Client: What are the target and the starting design, and how do they sit together?

Consultant: The target is a thioredoxin domain-containing protein from Lactobacillus, and the design is a 77-residue minibinder. All structures and outcomes here come from prediction rather than measurement, so real binding may differ.

Client: The target sequence is: MKVIKKEEKTTLDNAILYFNDAGCSLCYTENQAVERLDSEFGNIIPIYKVDANENFDLAKKYQVYSAPSVVLIKNGNKVDQFSKHLDFDQMKIVFNYYFGGLKNDR

The starting binder is: NERKRLMKSDPEYAREFEKYYNEMVDELIDGSPAGEAAAAESAANGGAAYRKLRKEWRKKFYDPIHEDFLEKWRKRN

Predicted complex (target, then binder):
């Protein structure tokens, strides 16, 4: 899984940002679900793990106020956000809605 | 397509999918800022805001949820 760092702003075209926090006990179990999503779909669009404490500008830009949070970016724009833990199945369902059209051979 | 055929021809499939869909769509709504806002407004309008959001989310998520369910169903057989 890719790790986004620093102040990289709006260079993201199609992406999923997984905001976490090192002190987040629930993020420990969520990382496994996100890694599984990345193994299946990371070659279609990038999936980034974002430390919310090291990326304040990015969290502010996407209005992320808590961890874990998942932000979906399509064509350079935030199209959805989930501020509760998503399991793998939930993330896959959301991914297929927003990005399923990028899987031309499915 | 296979999803449409199974919904019509296999009552167990249809019943299990309906349960899966209802649970999953409500969980996704509850996890979103839009769902939190609709739940807060529903106290003032008897649940109307949530029901409206649920109809909108059906347009978004019915097909992806169904595809996920079908994948799991295939693994059972």
């Amino acid at each position: 899984m890719k790790v986004i760092k620093k102040e990289e702003k709006t260079t993201l075209d199609n992406a999923i940002l997984y905001f976490n926090d090192a002190g987040c006990s629930l993020c420990y179990t969520e990382n496994q679900a996100v890694e599984r999503l990345d193994s299946e779909f990371g070659n279609i669009i990038p999936i980034y793990k974002v430390d919310a404490n090291e990326n304040f500008d990015l969290a502010k830009k996407y209005q992320v106020y808590s961890a874990p949070s998942v932000v979906l970016i399509k064509n350079g724009n935030k199209v959805d956000q989930f501020s509760k833990h998503l399991d793998f199945d939930q993330m896959k369902i959301v991914f297929n809605y927003y990005f399923g059209g990028l899987k031309n051979d499915r | 397509n296979e999803r449409k055929r199974l919904m019509k021809s296999d009552p167990e499939y249809a019943r299990e999918f309906e349960k899966y869909y209802n649970e999953m769509v409500d969980e996704l709504i509850d996890g979103s800022p839009a769902g939190e806002a609709a739940a807060a407004e529903s106290a003032a309008n008897g649940g109307a805001a949530y029901r409206k959001l649920r109809k909108e989310w059906r347009k978004k998520f019915y097909d992806p949820i169904h595809e996920d369910f079908l994948e799991k169903w295939r693994k059972r057989n």

Consultant: The binder's second and fourth helices cover a hydrophobic patch formed by the target's F82, I93, V94 and Y97, using M24, L28, W57, F61, P64 and I65. Binder residues 30 to 33 run beside a target strand and loop, Q81 to K84. Around the rim, the binder's K60, E71 and K72 form salt bridges with the target's D80, K92 and D89, respectively. Each trial is compared with the template, meaning the best design so far.

Client: What happens in trial 1, with G31N and P64A?

Consultant: The pair is predicted to strengthen binding and becomes the template. At the end of the second helix, N31 keeps glycine's backbone hydrogen bond to the target's S83 and adds packing against K84 and L86. Nearby, the binder's E36 gains a salt bridge to K84. A64 rests on the target's I93 and Y97 as proline did, but may suit the fourth helix better. Either substitution could be responsible.

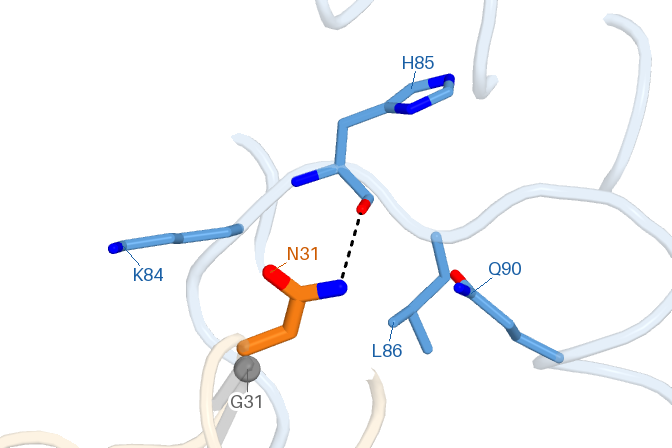
G31N is shown with the old residue in gray, the new one in orange, and the target's K84, H85, L86 and Q90 in blue. The close-ups each come from a single predicted structure, whose polar contacts are dashed; some don't hold up in repeat predictions, and the text doesn't count them.

Client: And trial 2, E27A with K52R?

Consultant: Predicted binding is about the same, so the template stays. Alanine gives up E27's hydrogen bond to the target's Q90, suggesting that this bond contributes little. Position 52, in the fourth helix, has no stable target contact with either side chain.

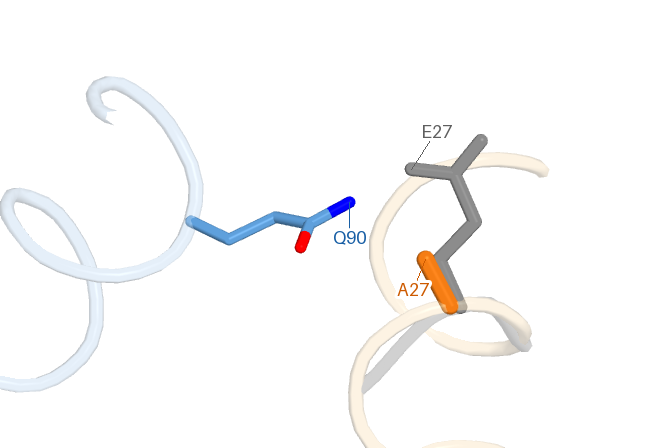
E27A is shown beside the target's Q90.

Client: Trial 3 combines L28Y and K60I. How does it fare?

Consultant: It is a far poorer predicted binder and is dropped. L28 nestles against the target's F82, Q90 and V94; tyrosine keeps F82 and V94 and hydrogen bonds to D80, but leaves Q90. Isoleucine at 60 still touches the target's Y97, but loses lysine's salt bridge to D80 and hydrogen bond to Y98. A poor fit at 28, the lost polar bonds at 60, or both could explain it.

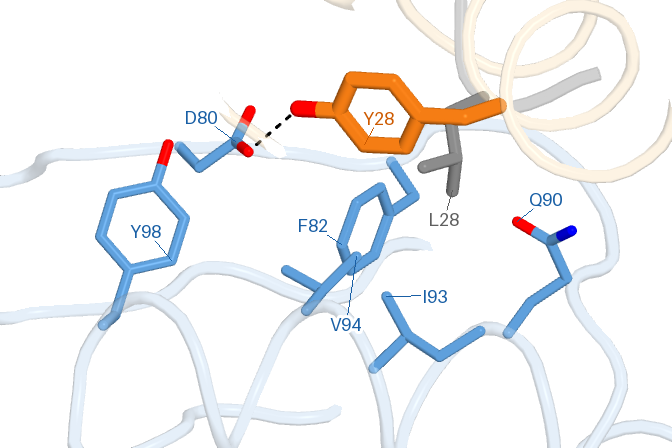
L28Y is shown among the target's D80, F82, Q90, I93, V94 and Y98.

Client: What about K72E in trial 4?

Consultant: The calculation is essentially indifferent, and the template is kept. A salt bridge to the target's D89 gives way to two negative charges close together. That would normally be unfavorable, but water may screen charges at this end of the fourth helix.

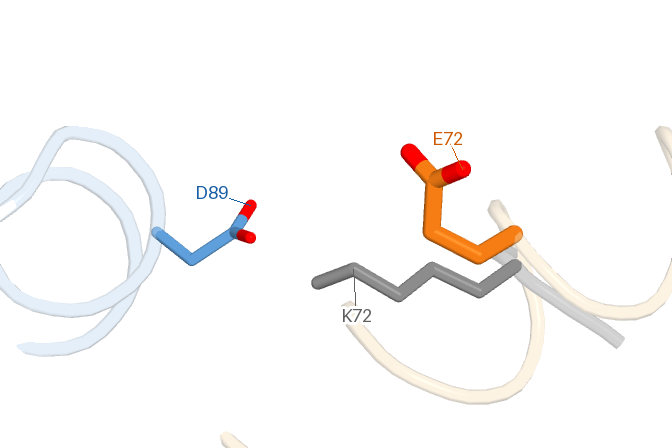
K72E is shown next to the target's D89.

Client: What does Y20D do in trial 5?

Consultant: It leaves predicted binding much as it was and is not adopted. Y20, in the second helix, only grazes the target's D89 and I93, and aspartate makes no lasting contact, so there seems little to lose.

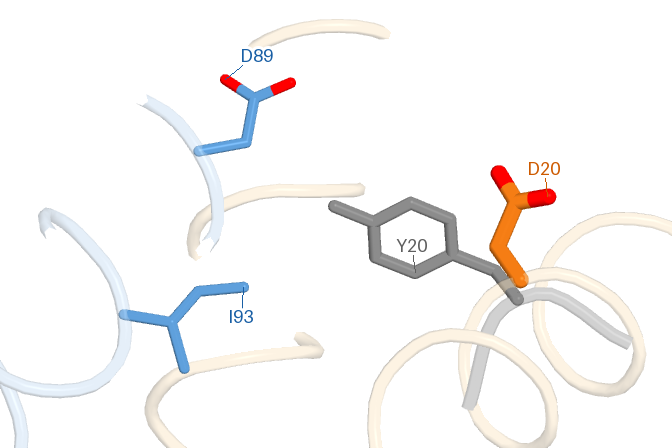
Y20D is shown near the target's D89 and I93.

Client: Trial 6 brings E36N and W57V. What follows?

Consultant: No real change is predicted, and the template holds. In the third helix, N36 loses the salt bridge to the target's K84. V57 no longer reaches the target's F82, which tryptophan lay against. Neither contact appears essential.

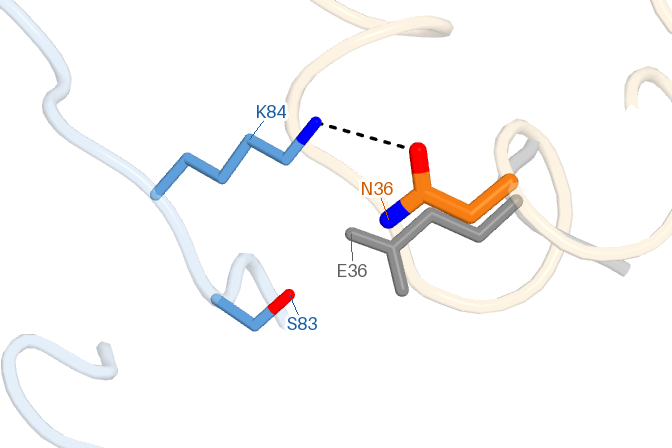
E36N is shown with the target's S83 and K84.

Client: How about L28A and E71D in trial 7?

Consultant: The pair is strongly disfavored by the calculation and is discarded. The binder can no longer be placed reliably, so its new contacts are unknown. In the template, L28 fills space by the target's F82, Q90 and V94, while E71 pairs with K92. Alanine plausibly leaves a cavity, though the shorter acid at 71 may also contribute.

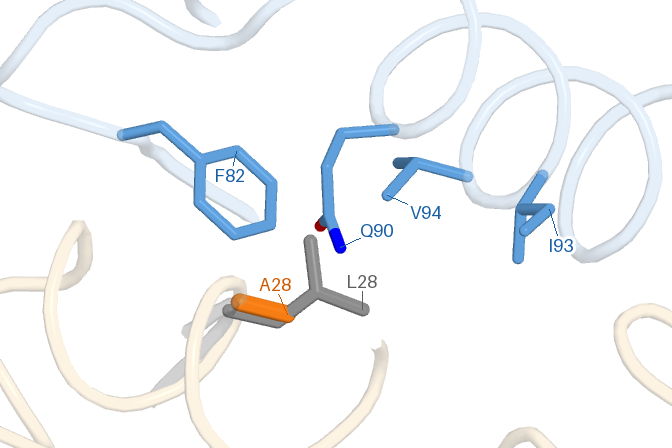
L28A is shown with the target's F82, Q90, I93 and V94.

Client: What comes of D30E and K60L in trial 8?

Consultant: They are predicted to weaken binding, so neither is kept. Either acid at 30 just brushes the target's K84. Leucine at 60, like isoleucine earlier, retains Y97 but cannot bond to D80 or Y98. Losing lysine's charged tip is the likelier cause, although it is not isolated.

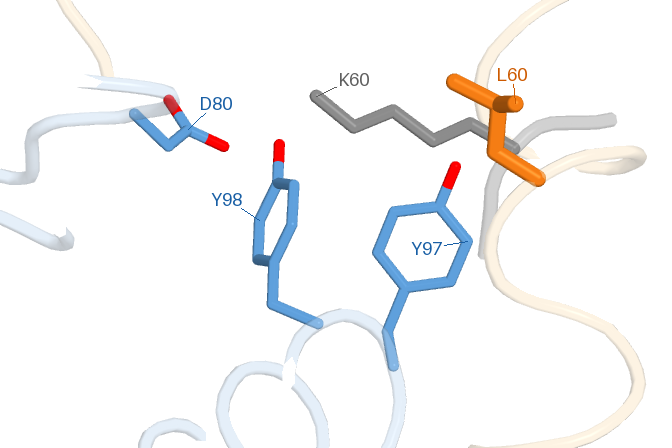
K60L is shown with the target's D80, Y97 and Y98.

Client: Trial 9 pairs D30E with I65T. What is the result?

Consultant: This one is about level with the template in the prediction and does not replace it. E30 again hardly meets the target's K84, which points further toward K60L as the cause of the previous loss. Threonine at 65, in the fourth helix, still sits against the target's I93; it is smaller than isoleucine but similarly branched.

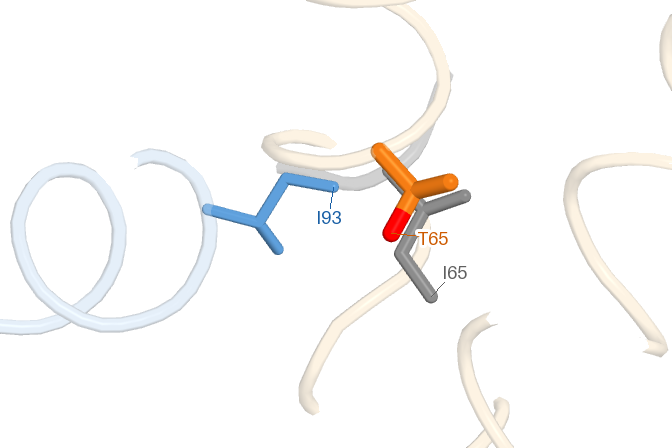
I65T is shown against the target's I93.

Client: And K19A with E27A in trial 10?

Consultant: Expected binding hardly moves, leaving the template in place. Neither lysine nor alanine at 19, in the second helix, engages the target consistently. Removing E27's hydrogen bond to the target's Q90 is again tolerated.

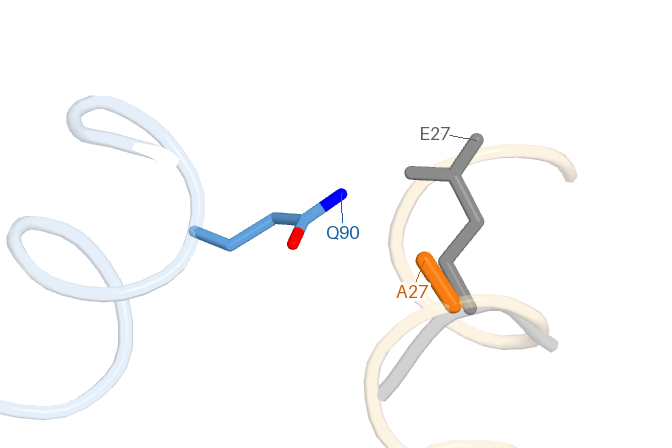
E27A is shown facing the target's Q90.

Client: What does I65F alone do in trial 11?

Consultant: It is predicted to weaken binding greatly and is rejected. Phenylalanine still contacts the target's I93, but the binder's M24 loses its hold on that residue, while L28 picks up the target's L86. Since threonine is tolerated here, the ring is probably too bulky and disturbs the packing around it.

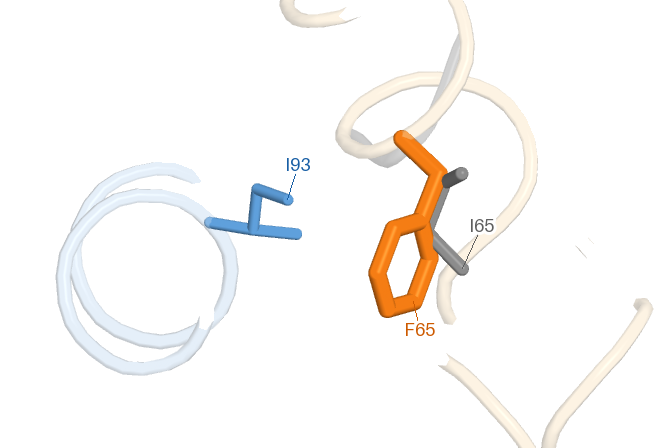
I65F is shown beside the target's I93.

Client: Trial 12 makes A39R and D68V. How does that compare?

Consultant: It is a better predicted binder and becomes the template, carrying both substitutions. D68, in the fourth helix, held a negative charge near the target's D89 and against hydrophobic I93. Valine removes that charge and packs against I93 and K92. The binder's Y20 also gains a hydrogen bond to D89, although L28 and F61 lose contact with V94. Position 39, in the third helix, has no persistent target contact before or after, so D68V is the more plausible cause, without being isolated.

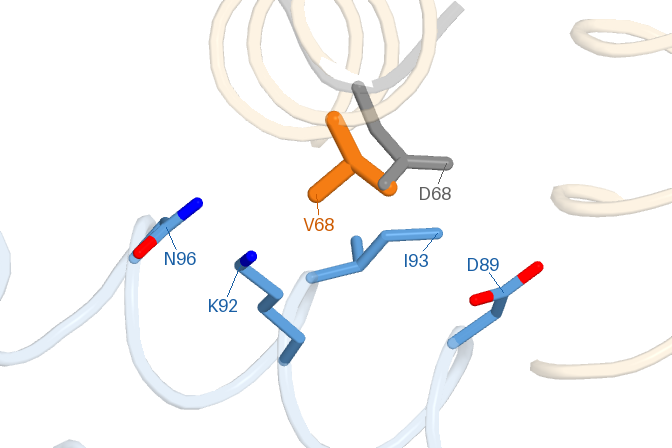
D68V is shown with the target's D89, K92, I93 and N96.

Client: What about P33A in trial 13?

Consultant: The calculation favors it, and it joins the template. Proline, at the start of the third helix, leaned on the target's Q81 and S83 but had no backbone NH to donate. Alanine has one, and now forms a backbone hydrogen bond with Q81 while still packing against it. The binder's N31 adds a backbone bond to the target's K84, though it loses a hydrogen bond to Q90. Better pairing along the target's strand and loop probably explains the gain.

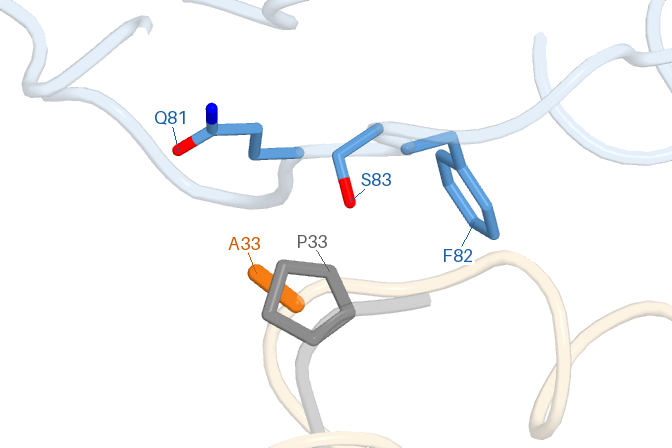
P33A is shown along the target's Q81, F82 and S83.

Client: How does K19A fare by itself in trial 14?

Consultant: It makes no appreciable difference to predicted binding and is left out. As before, position 19 has no regular contact with the target.

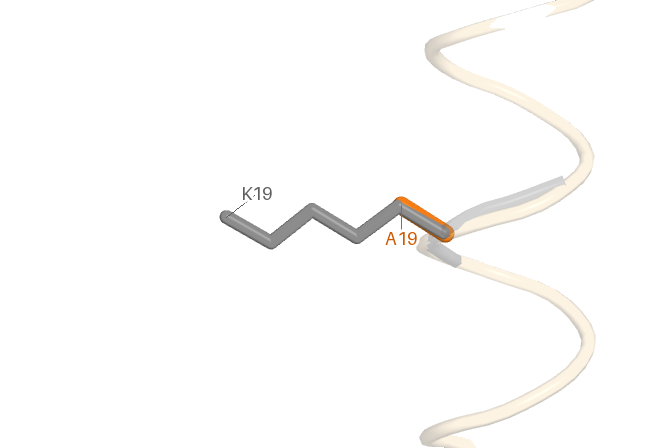
K19A is shown, with no target residue near enough to draw.

Client: And E27A by itself in trial 15?

Consultant: The prediction is again about even, so E27 stays. Its hydrogen bond to the target's Q90 disappears, while the binder's N31 gains one to the same residue, perhaps compensating.

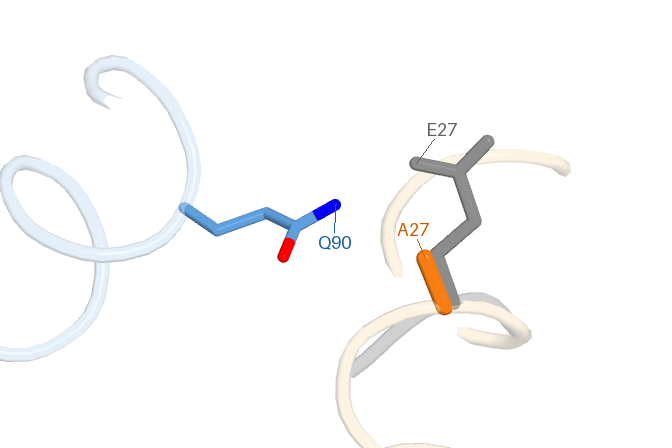
E27A is shown close to the target's Q90.

Client: Trial 16 has W57F and F61W. What happens?

Consultant: The combination is a poorer predicted binder and is set aside. F57 loses tryptophan's packing on the target's D80 and F82. W61 keeps V94 and Y97 and extends to F82 and I93, but the binder's N31 loses its backbone bond to K84, and A33 its packing on Q81. Because valine at 57 was tolerated in an earlier template, crowding by W61 is a reasonable suspect, though the two effects cannot be separated.

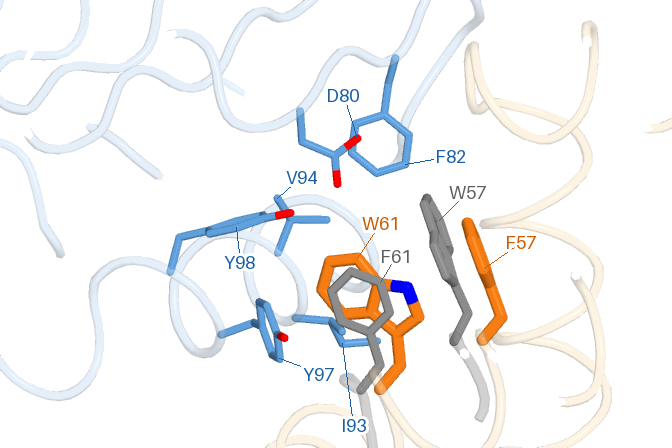
W57F and F61W are shown with the target's D80, F82, I93, V94, Y97 and Y98.

Client: What does K52R do alone in trial 17?

Consultant: It is neutral in the calculation and is not carried forward. Arginine keeps the positive charge and, like lysine, finds no steady partner on the target.

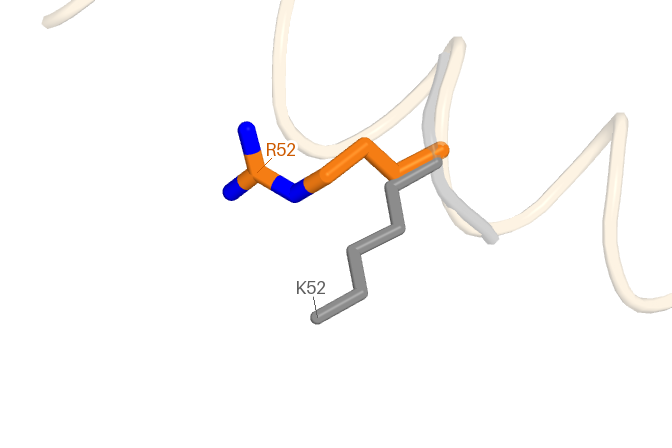
K52R is shown, with no target residue close enough to appear.

Client: And E27A with D30E in trial 18?

Consultant: Predicted binding is practically unchanged, and the template stands. The longer E30 now forms a salt bridge with the target's K84, while N31 again takes over from E27 in bonding to Q90. These exchanges at the rim bring no evident benefit.

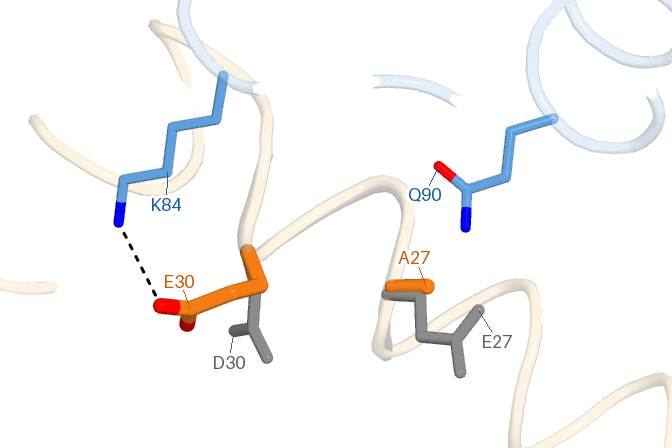
E27A and D30E are shown with the target's K84 and Q90.

Client: Which design is best overall?

Consultant: The one from trial 13, carrying G31N, P33A, A39R, P64A and D68V. It is a far better predicted binder than the start, with a confidently modelled interface. Its sequence is: NERKRLMKSDPEYAREFEKYYNEMVDELIDNSAAGEAARAESAANGGAAYRKLRKEWRKKFYDAIHEVFLEKWRKRN

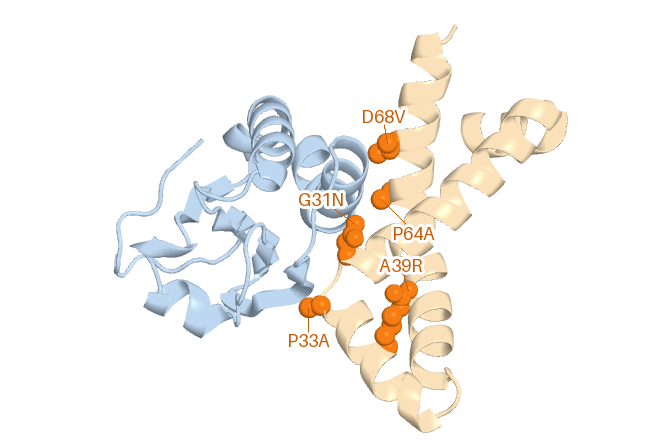
The final complex shows the target in pale blue and the binder in pale orange, with side chains that differ from the start as orange spheres.

Client: So what does this target want from a binder?

Consultant: The predictions favor closely fitted hydrophobic side chains over the target's F82, I93, V94 and Y97: leucine at binder position 28, phenylalanine at 61, and isoleucine or threonine at 65, supported by M24 and A64. They favor backbone pairing with the target's Q81, S83 and K84, supplied by N31 and by alanine in place of proline at 33. They also appear to prefer lysine at 60, reaching the target's D80 and Y98, and valine over aspartate at 68, near D89 and I93.

Binder positions 19, 20, 27, 30, 36, 52 and 72 tolerate the substitutions tried, so several polar contacts at the rim seem optional. The clearest thing to avoid is a bulky ring at 65. Tyrosine or alanine at 28, isoleucine or leucine at 60, and tryptophan at 61 also occur in poorer predicted binders, though each comes with a second substitution.